The target, a bacterial protein containing a threonyl-tRNA synthetase editing domain: MKLLMFYAHDFWYRTHERVLETVPDVPSEETHREIAVIFYHAEETDRDREDKVAVKWVKNAKWLARKFGTQRILLHSFNHLASTKAPADVARRLAAVVRDRLERTGFTVSETPFGYQNEWKIHVSGDSLAKVFKEI

The starting nanobody, numbered sequentially rather than by an antibody scheme: QVKLEESGGGLVQAGGSLRLSCAASGSISSDFSIGWFRQAPGKEREFVADIFWGKGNAYYADSVKGRFTIYRDNYKNTVYLQMNSLKPEDTAVYYCNAEDYSNFPDYWGQGTQVTVSS

A model of the two together, with the target as the first chain:
């Protein structure tokens, strides 16, 4: 799995187009402030190591949030970080496990809608730790 | 390797106070969180509070905000949980936890019983 992680002063998104017909037609637009924003790309091999991936993802998300003193985390599916892609059900299951584990430890978790092309704008902090790439 | 020793549990009346201590031995880095979880009989273990060692920021579960205070002594590598305005629903085994964000698994203490009588 690849993670591209940001600490953002502001993150805005709006649903642009539903690309999976099996997901609900629920357009949304949200603004989040002072938040750890995690772009994730599940890879084909992740289905064979889901427990290990979930643990590492949770630890990296908590680390970034703690470094910047926030309890807010946003997960965004972003399949542009690697040459392979996991099946959608694998990616959704991993994200659900990660969300549950984060929430059980006092974080507020948001997600951009799965199965949409999303328009977004991000104001990334200038701090060097505010933009981190992880291979997990 | 990190070892955690808990103390300060006991029996207290509702509205009373207790202070828990967790002494950590071993290498603690700025990429640790040290804090408390609790488990009541027949329930899942739940987060209570922790401190991020790098910045010293404290974090709390909503159920304890305003009643519990977590703080540290860097020289003793010790974390304290001051529990005020205790309620019967705070009755649980309280576990010290040290999370190393660079490694796996977490470190856990043996637990200390807190019992709040009505």

The site was largely helical and strongly basic. The target's Lys59, Lys62, Arg66 and Lys67 lay alongside its Val55 and Trp63, with Gln71, Arg104 and Thr105 extending the surface. The nanobody's CDR3 faced the Lys59 end, CDR1 and CDR2 covered the stretch from Trp63 to Gln71, and the framework met Arg104 and Thr105. All structures and binding outcomes here were computed, not measured.

## Mutant 1: positions 50 and 52

The first mutant changed the binder's aspartate 50 to tyrosine and phenylalanine 52 to serine. Asp50 had formed a salt bridge with target Arg66, and Phe52 had rested against Arg66 and Lys67. The mutant was predicted to bind far more weakly, with no reliable placement. Losing both a charge partner and an aromatic cover for Arg66 probably cost too much.

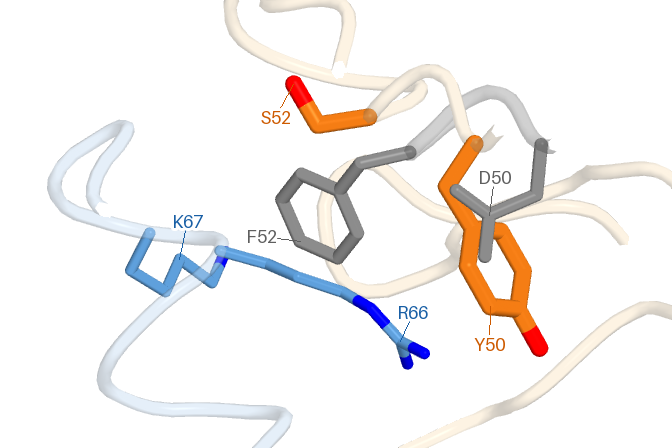
Aspartate 50 to tyrosine and phenylalanine 52 to serine (old side chains gray, new orange), with target Arg66 and Lys67 (blue). In every panel, a dashed line is a polar contact in that particular model; the text goes by what most predictions agree on, which may be fewer bonds.

## Mutant 2: positions 52 and 59

Phenylalanine 52 to threonine came with tyrosine 59 to phenylalanine. Both original rings had touched target Arg66, and Tyr59 also Gln71. Predicted binding was weaker. Phe59 added target Gly69 and Thr70, but Thr52 lost Lys67, perhaps being too short to span both basic side chains.

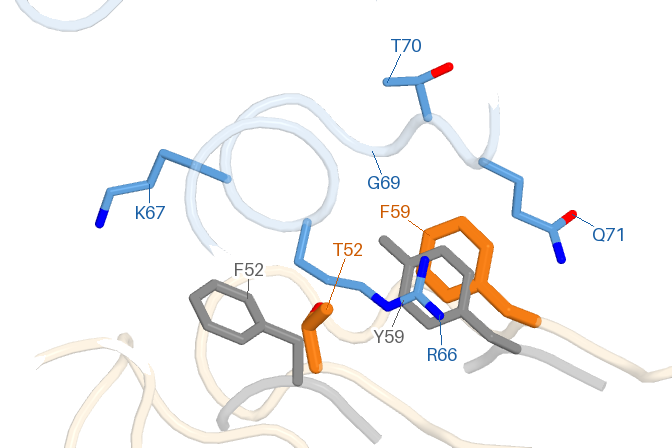
Phenylalanine 52 to threonine and tyrosine 59 to phenylalanine, with target Arg66, Lys67 and Gln71.

## Mutant 3: positions 30 and 55

Next were serine 30 to aspartate and lysine 55 to serine. Ser30 had no lasting contact, whereas Lys55 had hydrogen-bonded to the backbone of target Lys67. The pair was predicted to bind more weakly. Neither new residue engaged the target steadily, making the lost hydrogen bond a plausible cause.

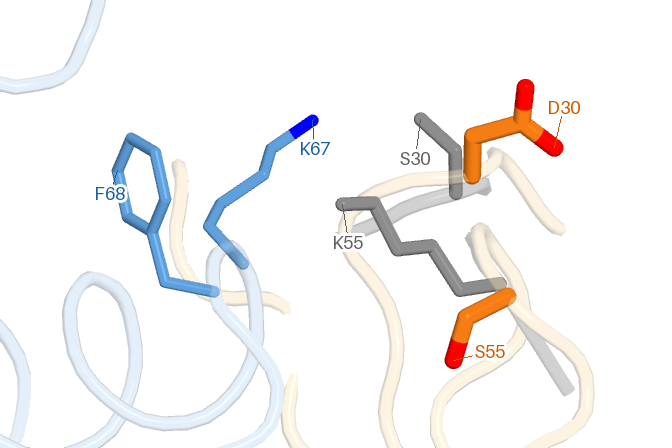
Serine 30 to aspartate and lysine 55 to serine, with target Lys67 and Phe68.

## Mutant 4: positions 52 and 101

Phenylalanine 52 to glycine and tyrosine 101 to glutamine replaced one ring lying on target Arg66 and Lys67 and another on Lys62 and Trp63. Predicted binding was much weaker, and no convincing complex formed. Both rings probably supplied useful nonpolar surface, though their contributions could not be separated.

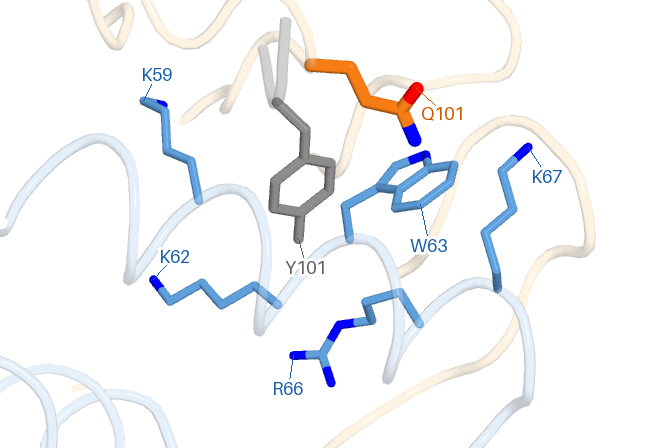
Tyrosine 101 to glutamine, overlaid on the baseline pose, with target Lys62, Trp63 and their neighbours.

## Mutant 5: positions 99 and 104

Glutamate 99 to aspartate accompanied phenylalanine 104 to glycine. Glu99 had paired with target Lys59 and Lys62, and Phe104 had leaned on Val55 and Lys59. Predicted binding was essentially unchanged, so the starting design remained the baseline. Asp99 kept both salt bridges, and the Gly104 backbone hydrogen-bonded to target Lys59, possibly offsetting the missing ring.

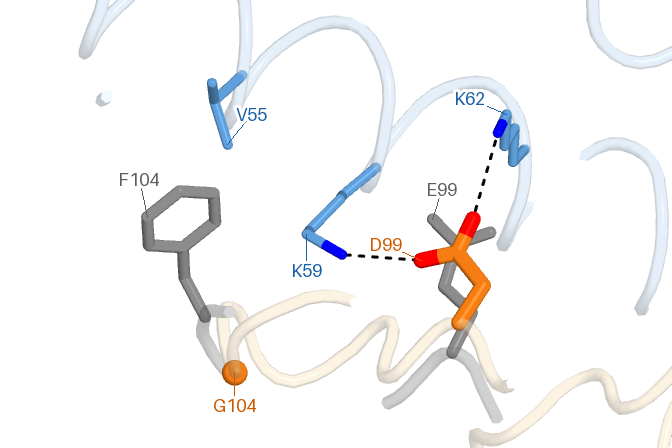
Glutamate 99 to aspartate and phenylalanine 104 to glycine, with target Val55, Lys59 and Lys62.

## Mutant 6: position 31

Aspartate 31 to proline altered a CDR1 residue that had hydrogen-bonded to target Trp63 and paired with Lys67. This mutant was predicted to bind more weakly. Pro31 only rested on Trp63, and binder Phe104 lost touch with target Lys59. Nonpolar contact apparently could not replace the carboxylate's interactions.

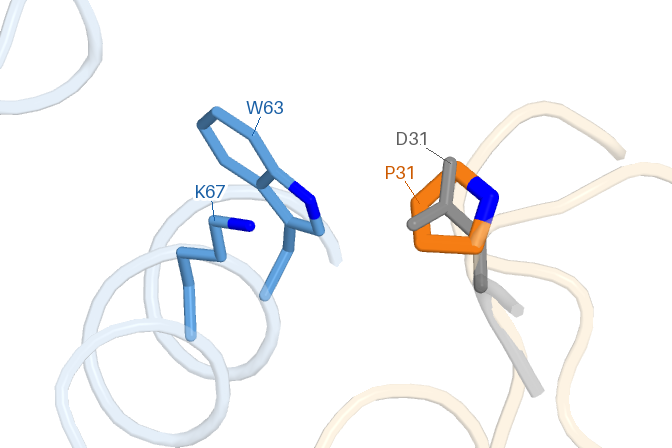
Aspartate 31 to proline, with target Trp63 and Lys67.

## Mutant 7: positions 33 and 104

Serine 33 to aspartate was combined with phenylalanine 104 to leucine. Ser33 had grazed target Arg66, while Phe104 had covered Val55 and Lys59. The mutant was predicted to bind far more weakly and found no dependable pose. Since position 104 had tolerated glycine, suspicion fell on Asp33, which may have crowded a second acid near binder Asp50.

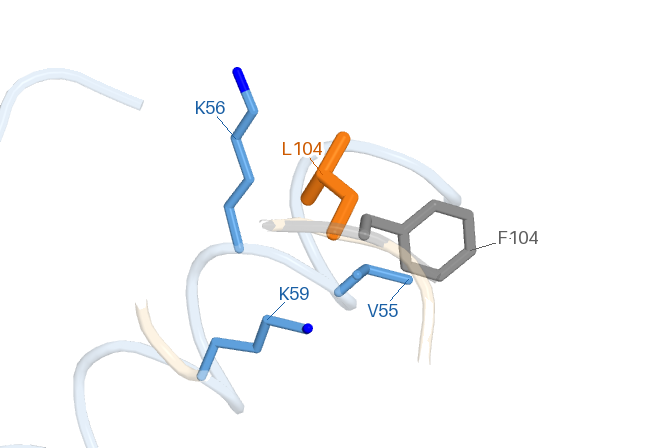
Phenylalanine 104 to leucine, with target Val55, Lys56 and Lys59.

## Mutant 8: position 101

Tyrosine 101 to aspartate exchanged the ring against target Lys62 and Trp63 for an acid. Predicted binding weakened. The nanobody shifted, bringing Asp101 to target Val55. Binder Glu99 gained a salt bridge to target Arg66, but binder Glu44 lost its bridge to Arg104, and binder Lys55 and Asp100 lost hydrogen bonds. Even among lysines, this position seemed to need a ring more than a charge.

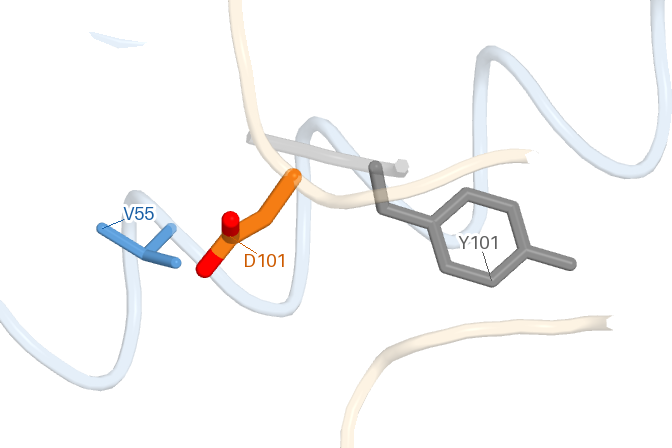
Tyrosine 101 to aspartate, with target Val55 and the old binder overlaid on the new pose.

## Mutant 9: position 52

Phenylalanine 52 to glutamine changed only the residue covering target Arg66 and Lys67. The nanobody was predicted to bind far more weakly. It adopted a different pose, with Gln52 just brushing target Lys134, suggesting that the ring had anchored the original arrangement.

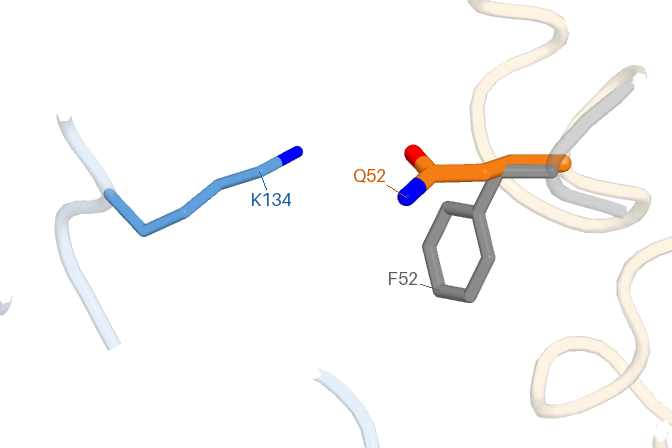
Phenylalanine 52 to glutamine, with target Lys134 and the old binder overlaid on the new pose.

## Mutant 10: positions 52 and 100

Phenylalanine 52 to leucine, again at target Arg66 and Lys67, came with aspartate 100 to arginine. The Asp100 backbone had hydrogen-bonded to target Lys59. Predicted binding was far weaker, without a trustworthy pose. Leucine may have imitated a flat ring poorly, and the target's lysines may have repelled Arg100.

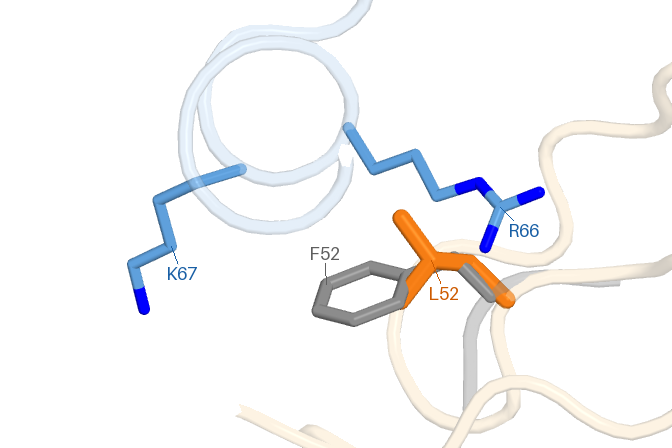
Phenylalanine 52 to leucine, with target Arg66 and Lys67.

## Mutant 11: positions 52 and 103

Phenylalanine 52 to methionine replaced the same ring, alongside asparagine 103 to lysine, at a position that had skimmed target Lys59. This mutant was also predicted to bind much more weakly and could not be placed reliably. Methionine's flexibility, the added positive charge, or both could have been responsible.

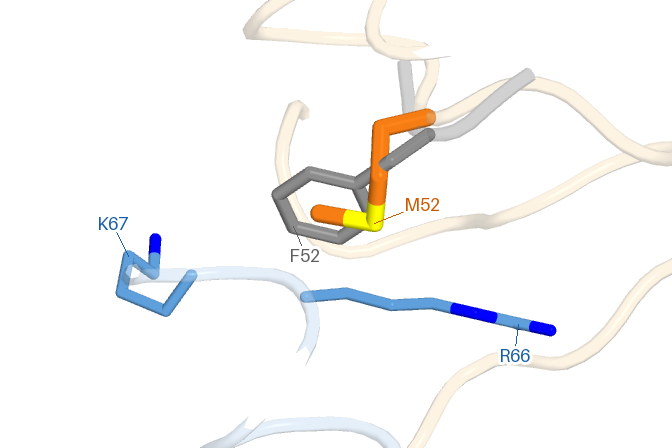
Phenylalanine 52 to methionine, with target Arg66 and Lys67.

## Mutant 12: positions 55 and 104

Lysine 55 to asparagine was paired with phenylalanine 104 to isoleucine. Lys55 had bonded to the backbone of target Lys67, and Phe104 had touched Val55 and Lys59. Predicted to bind more tightly, this mutant became the baseline. Asn55 hydrogen-bonded to the backbone of target Arg66, and Ile104 stayed against Val55. Keeping a backbone bond while shedding positive charge probably helped, though neither substitution was tested alone.

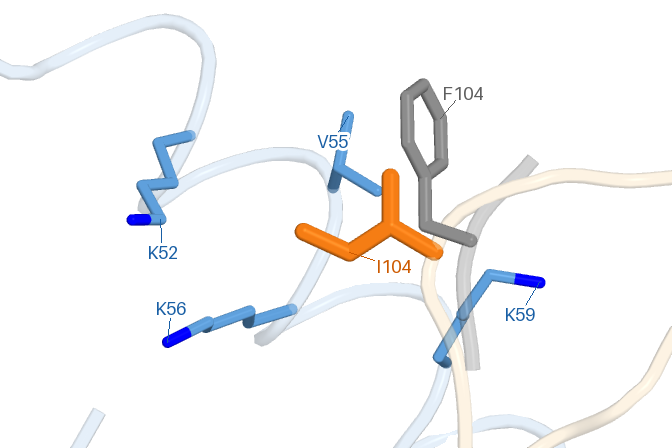
Phenylalanine 104 to isoleucine, with target Lys52, Val55, Lys56 and Lys59.

## Mutant 13: position 59

Tyrosine 59 to asparagine shortened a side chain that had lain across target Arg66, Gly69 and Gln71. Predicted binding tightened, and the substitution was carried forward. Asn59 hydrogen-bonded to Gln71, while target Arg66 gained hydrogen bonds from binder Ser33 and the Asn57 backbone, plus contact with Tyr101. The small amide may have let the loops settle closer around that arginine.

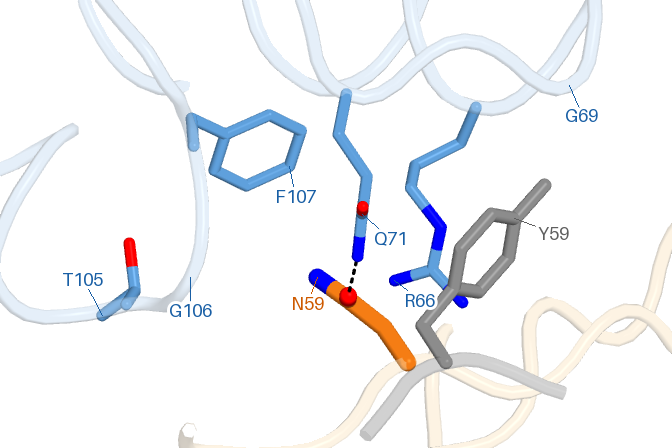
Tyrosine 59 to asparagine, with target Arg66, Gly69, Gln71 and nearby residues.

## Mutant 14: positions 102 and 105

Serine 102 to arginine and proline 105 to alanine changed CDR3 residues without steady target contacts. The mutant was predicted to bind more tightly, and both substitutions joined the baseline. Arg102 found no lasting partner, and Ala105 only grazed target Lys59. Binder Ile104 gained contact with that lysine, Asp100 lost its bond to it, and Tyr101 left target Arg66. These contacts did not explain the gain, although removing proline may have relaxed the loop.

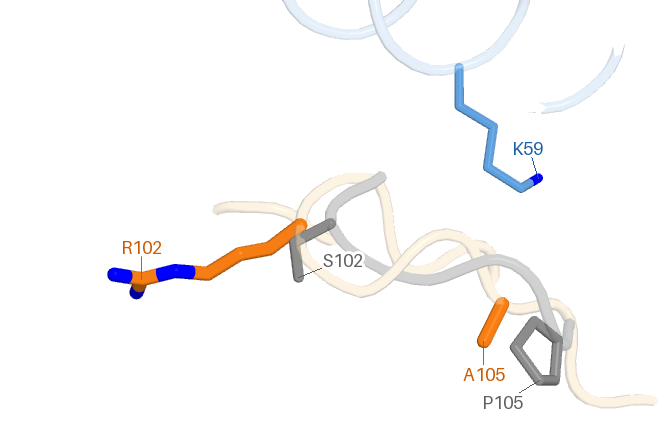
Serine 102 to arginine and proline 105 to alanine, with target Lys59.

## Mutant 15: positions 51 and 101

Isoleucine 51 to histidine accompanied tyrosine 101 to phenylalanine. Ile51 had scarcely reached target Arg66, and Tyr101 had lain against Lys59, Lys62 and Trp63. Predicted binding was weaker than the baseline's. Both new residues kept those contacts, and binder Phe47 added target Gly106, leaving the cause unclear. The missing hydroxyl or a polar residue at position 51 might have mattered.

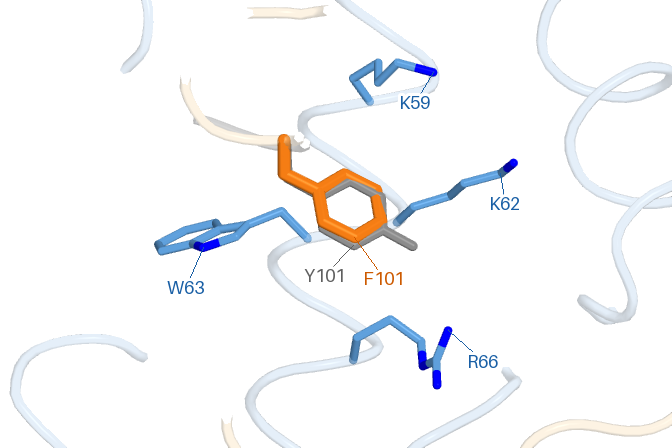
Tyrosine 101 to phenylalanine, with target Lys59, Lys62, Trp63 and Arg66.

## Mutant 16: positions 33 and 51

Serine 33 to alanine came with isoleucine 51 to leucine. Ser33 had hydrogen-bonded to target Arg66, which Ile51 had brushed. The mutant was predicted to bind about as tightly, and the baseline stood. Both new residues only grazed Arg66, while binder Tyr101 regained contact with it, so the serine's hydrogen bond appeared dispensable.

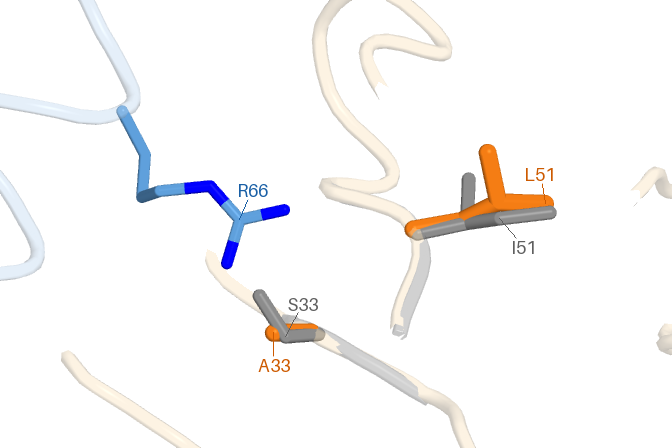
Serine 33 to alanine and isoleucine 51 to leucine, with target Arg66.

## The resulting design

Mutant 14 was the best overall and was predicted to bind far more tightly than the start, with a confidently modelled interface. It carried lysine 55 to asparagine, tyrosine 59 to asparagine, serine 102 to arginine, phenylalanine 104 to isoleucine and proline 105 to alanine.

Its sequence: QVKLEESGGGLVQAGGSLRLSCAASGSISSDFSIGWFRQAPGKEREFVADIFWGNGNANYADSVKGRFTIYRDNYKNTVYLQMNSLKPEDTAVYYCNAEDYRNIADYWGQGTQVTVSS

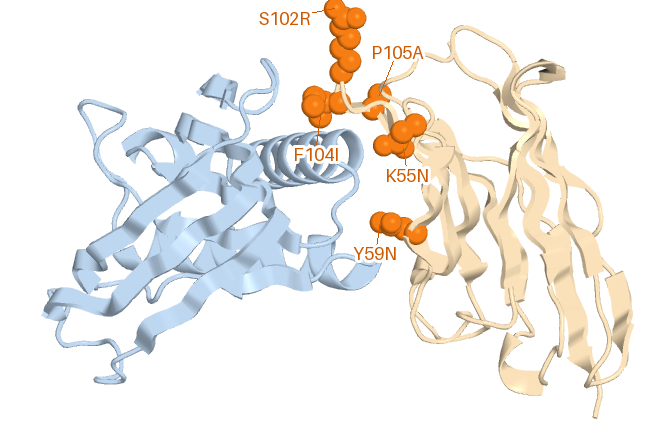
The final complex, with the target pale blue, the binder pale orange and the substituted side chains as orange spheres.

## What this target wanted

The predictions favored a binder that met this basic surface with well-placed acids and rings. Binder Asp31 paired with target Lys67, Asp50 with Arg66, Glu99 with Lys59 and Lys62, and Asp106 with Lys59. Binder Phe52 covered target Arg66 and Lys67, and Tyr101 lay on Lys59, Lys62 and Trp63. In the framework, which was never varied, Glu44 met target Arg104, and Phe37 and Phe47 met Thr105.

A small hydrogen-bonding amide was favored at binder position 59, and probably at 55. Position 104 did not require a ring, and Arg102 with Ala105 helped as a pair, for uncertain reasons. The predictions argued against replacing Phe52, Tyr101 or Asp31. Less certainly, because these came with other substitutions, they also disfavored an acid at 33, serine at 55, and positive charge at 100 or 103, next to target Lys59.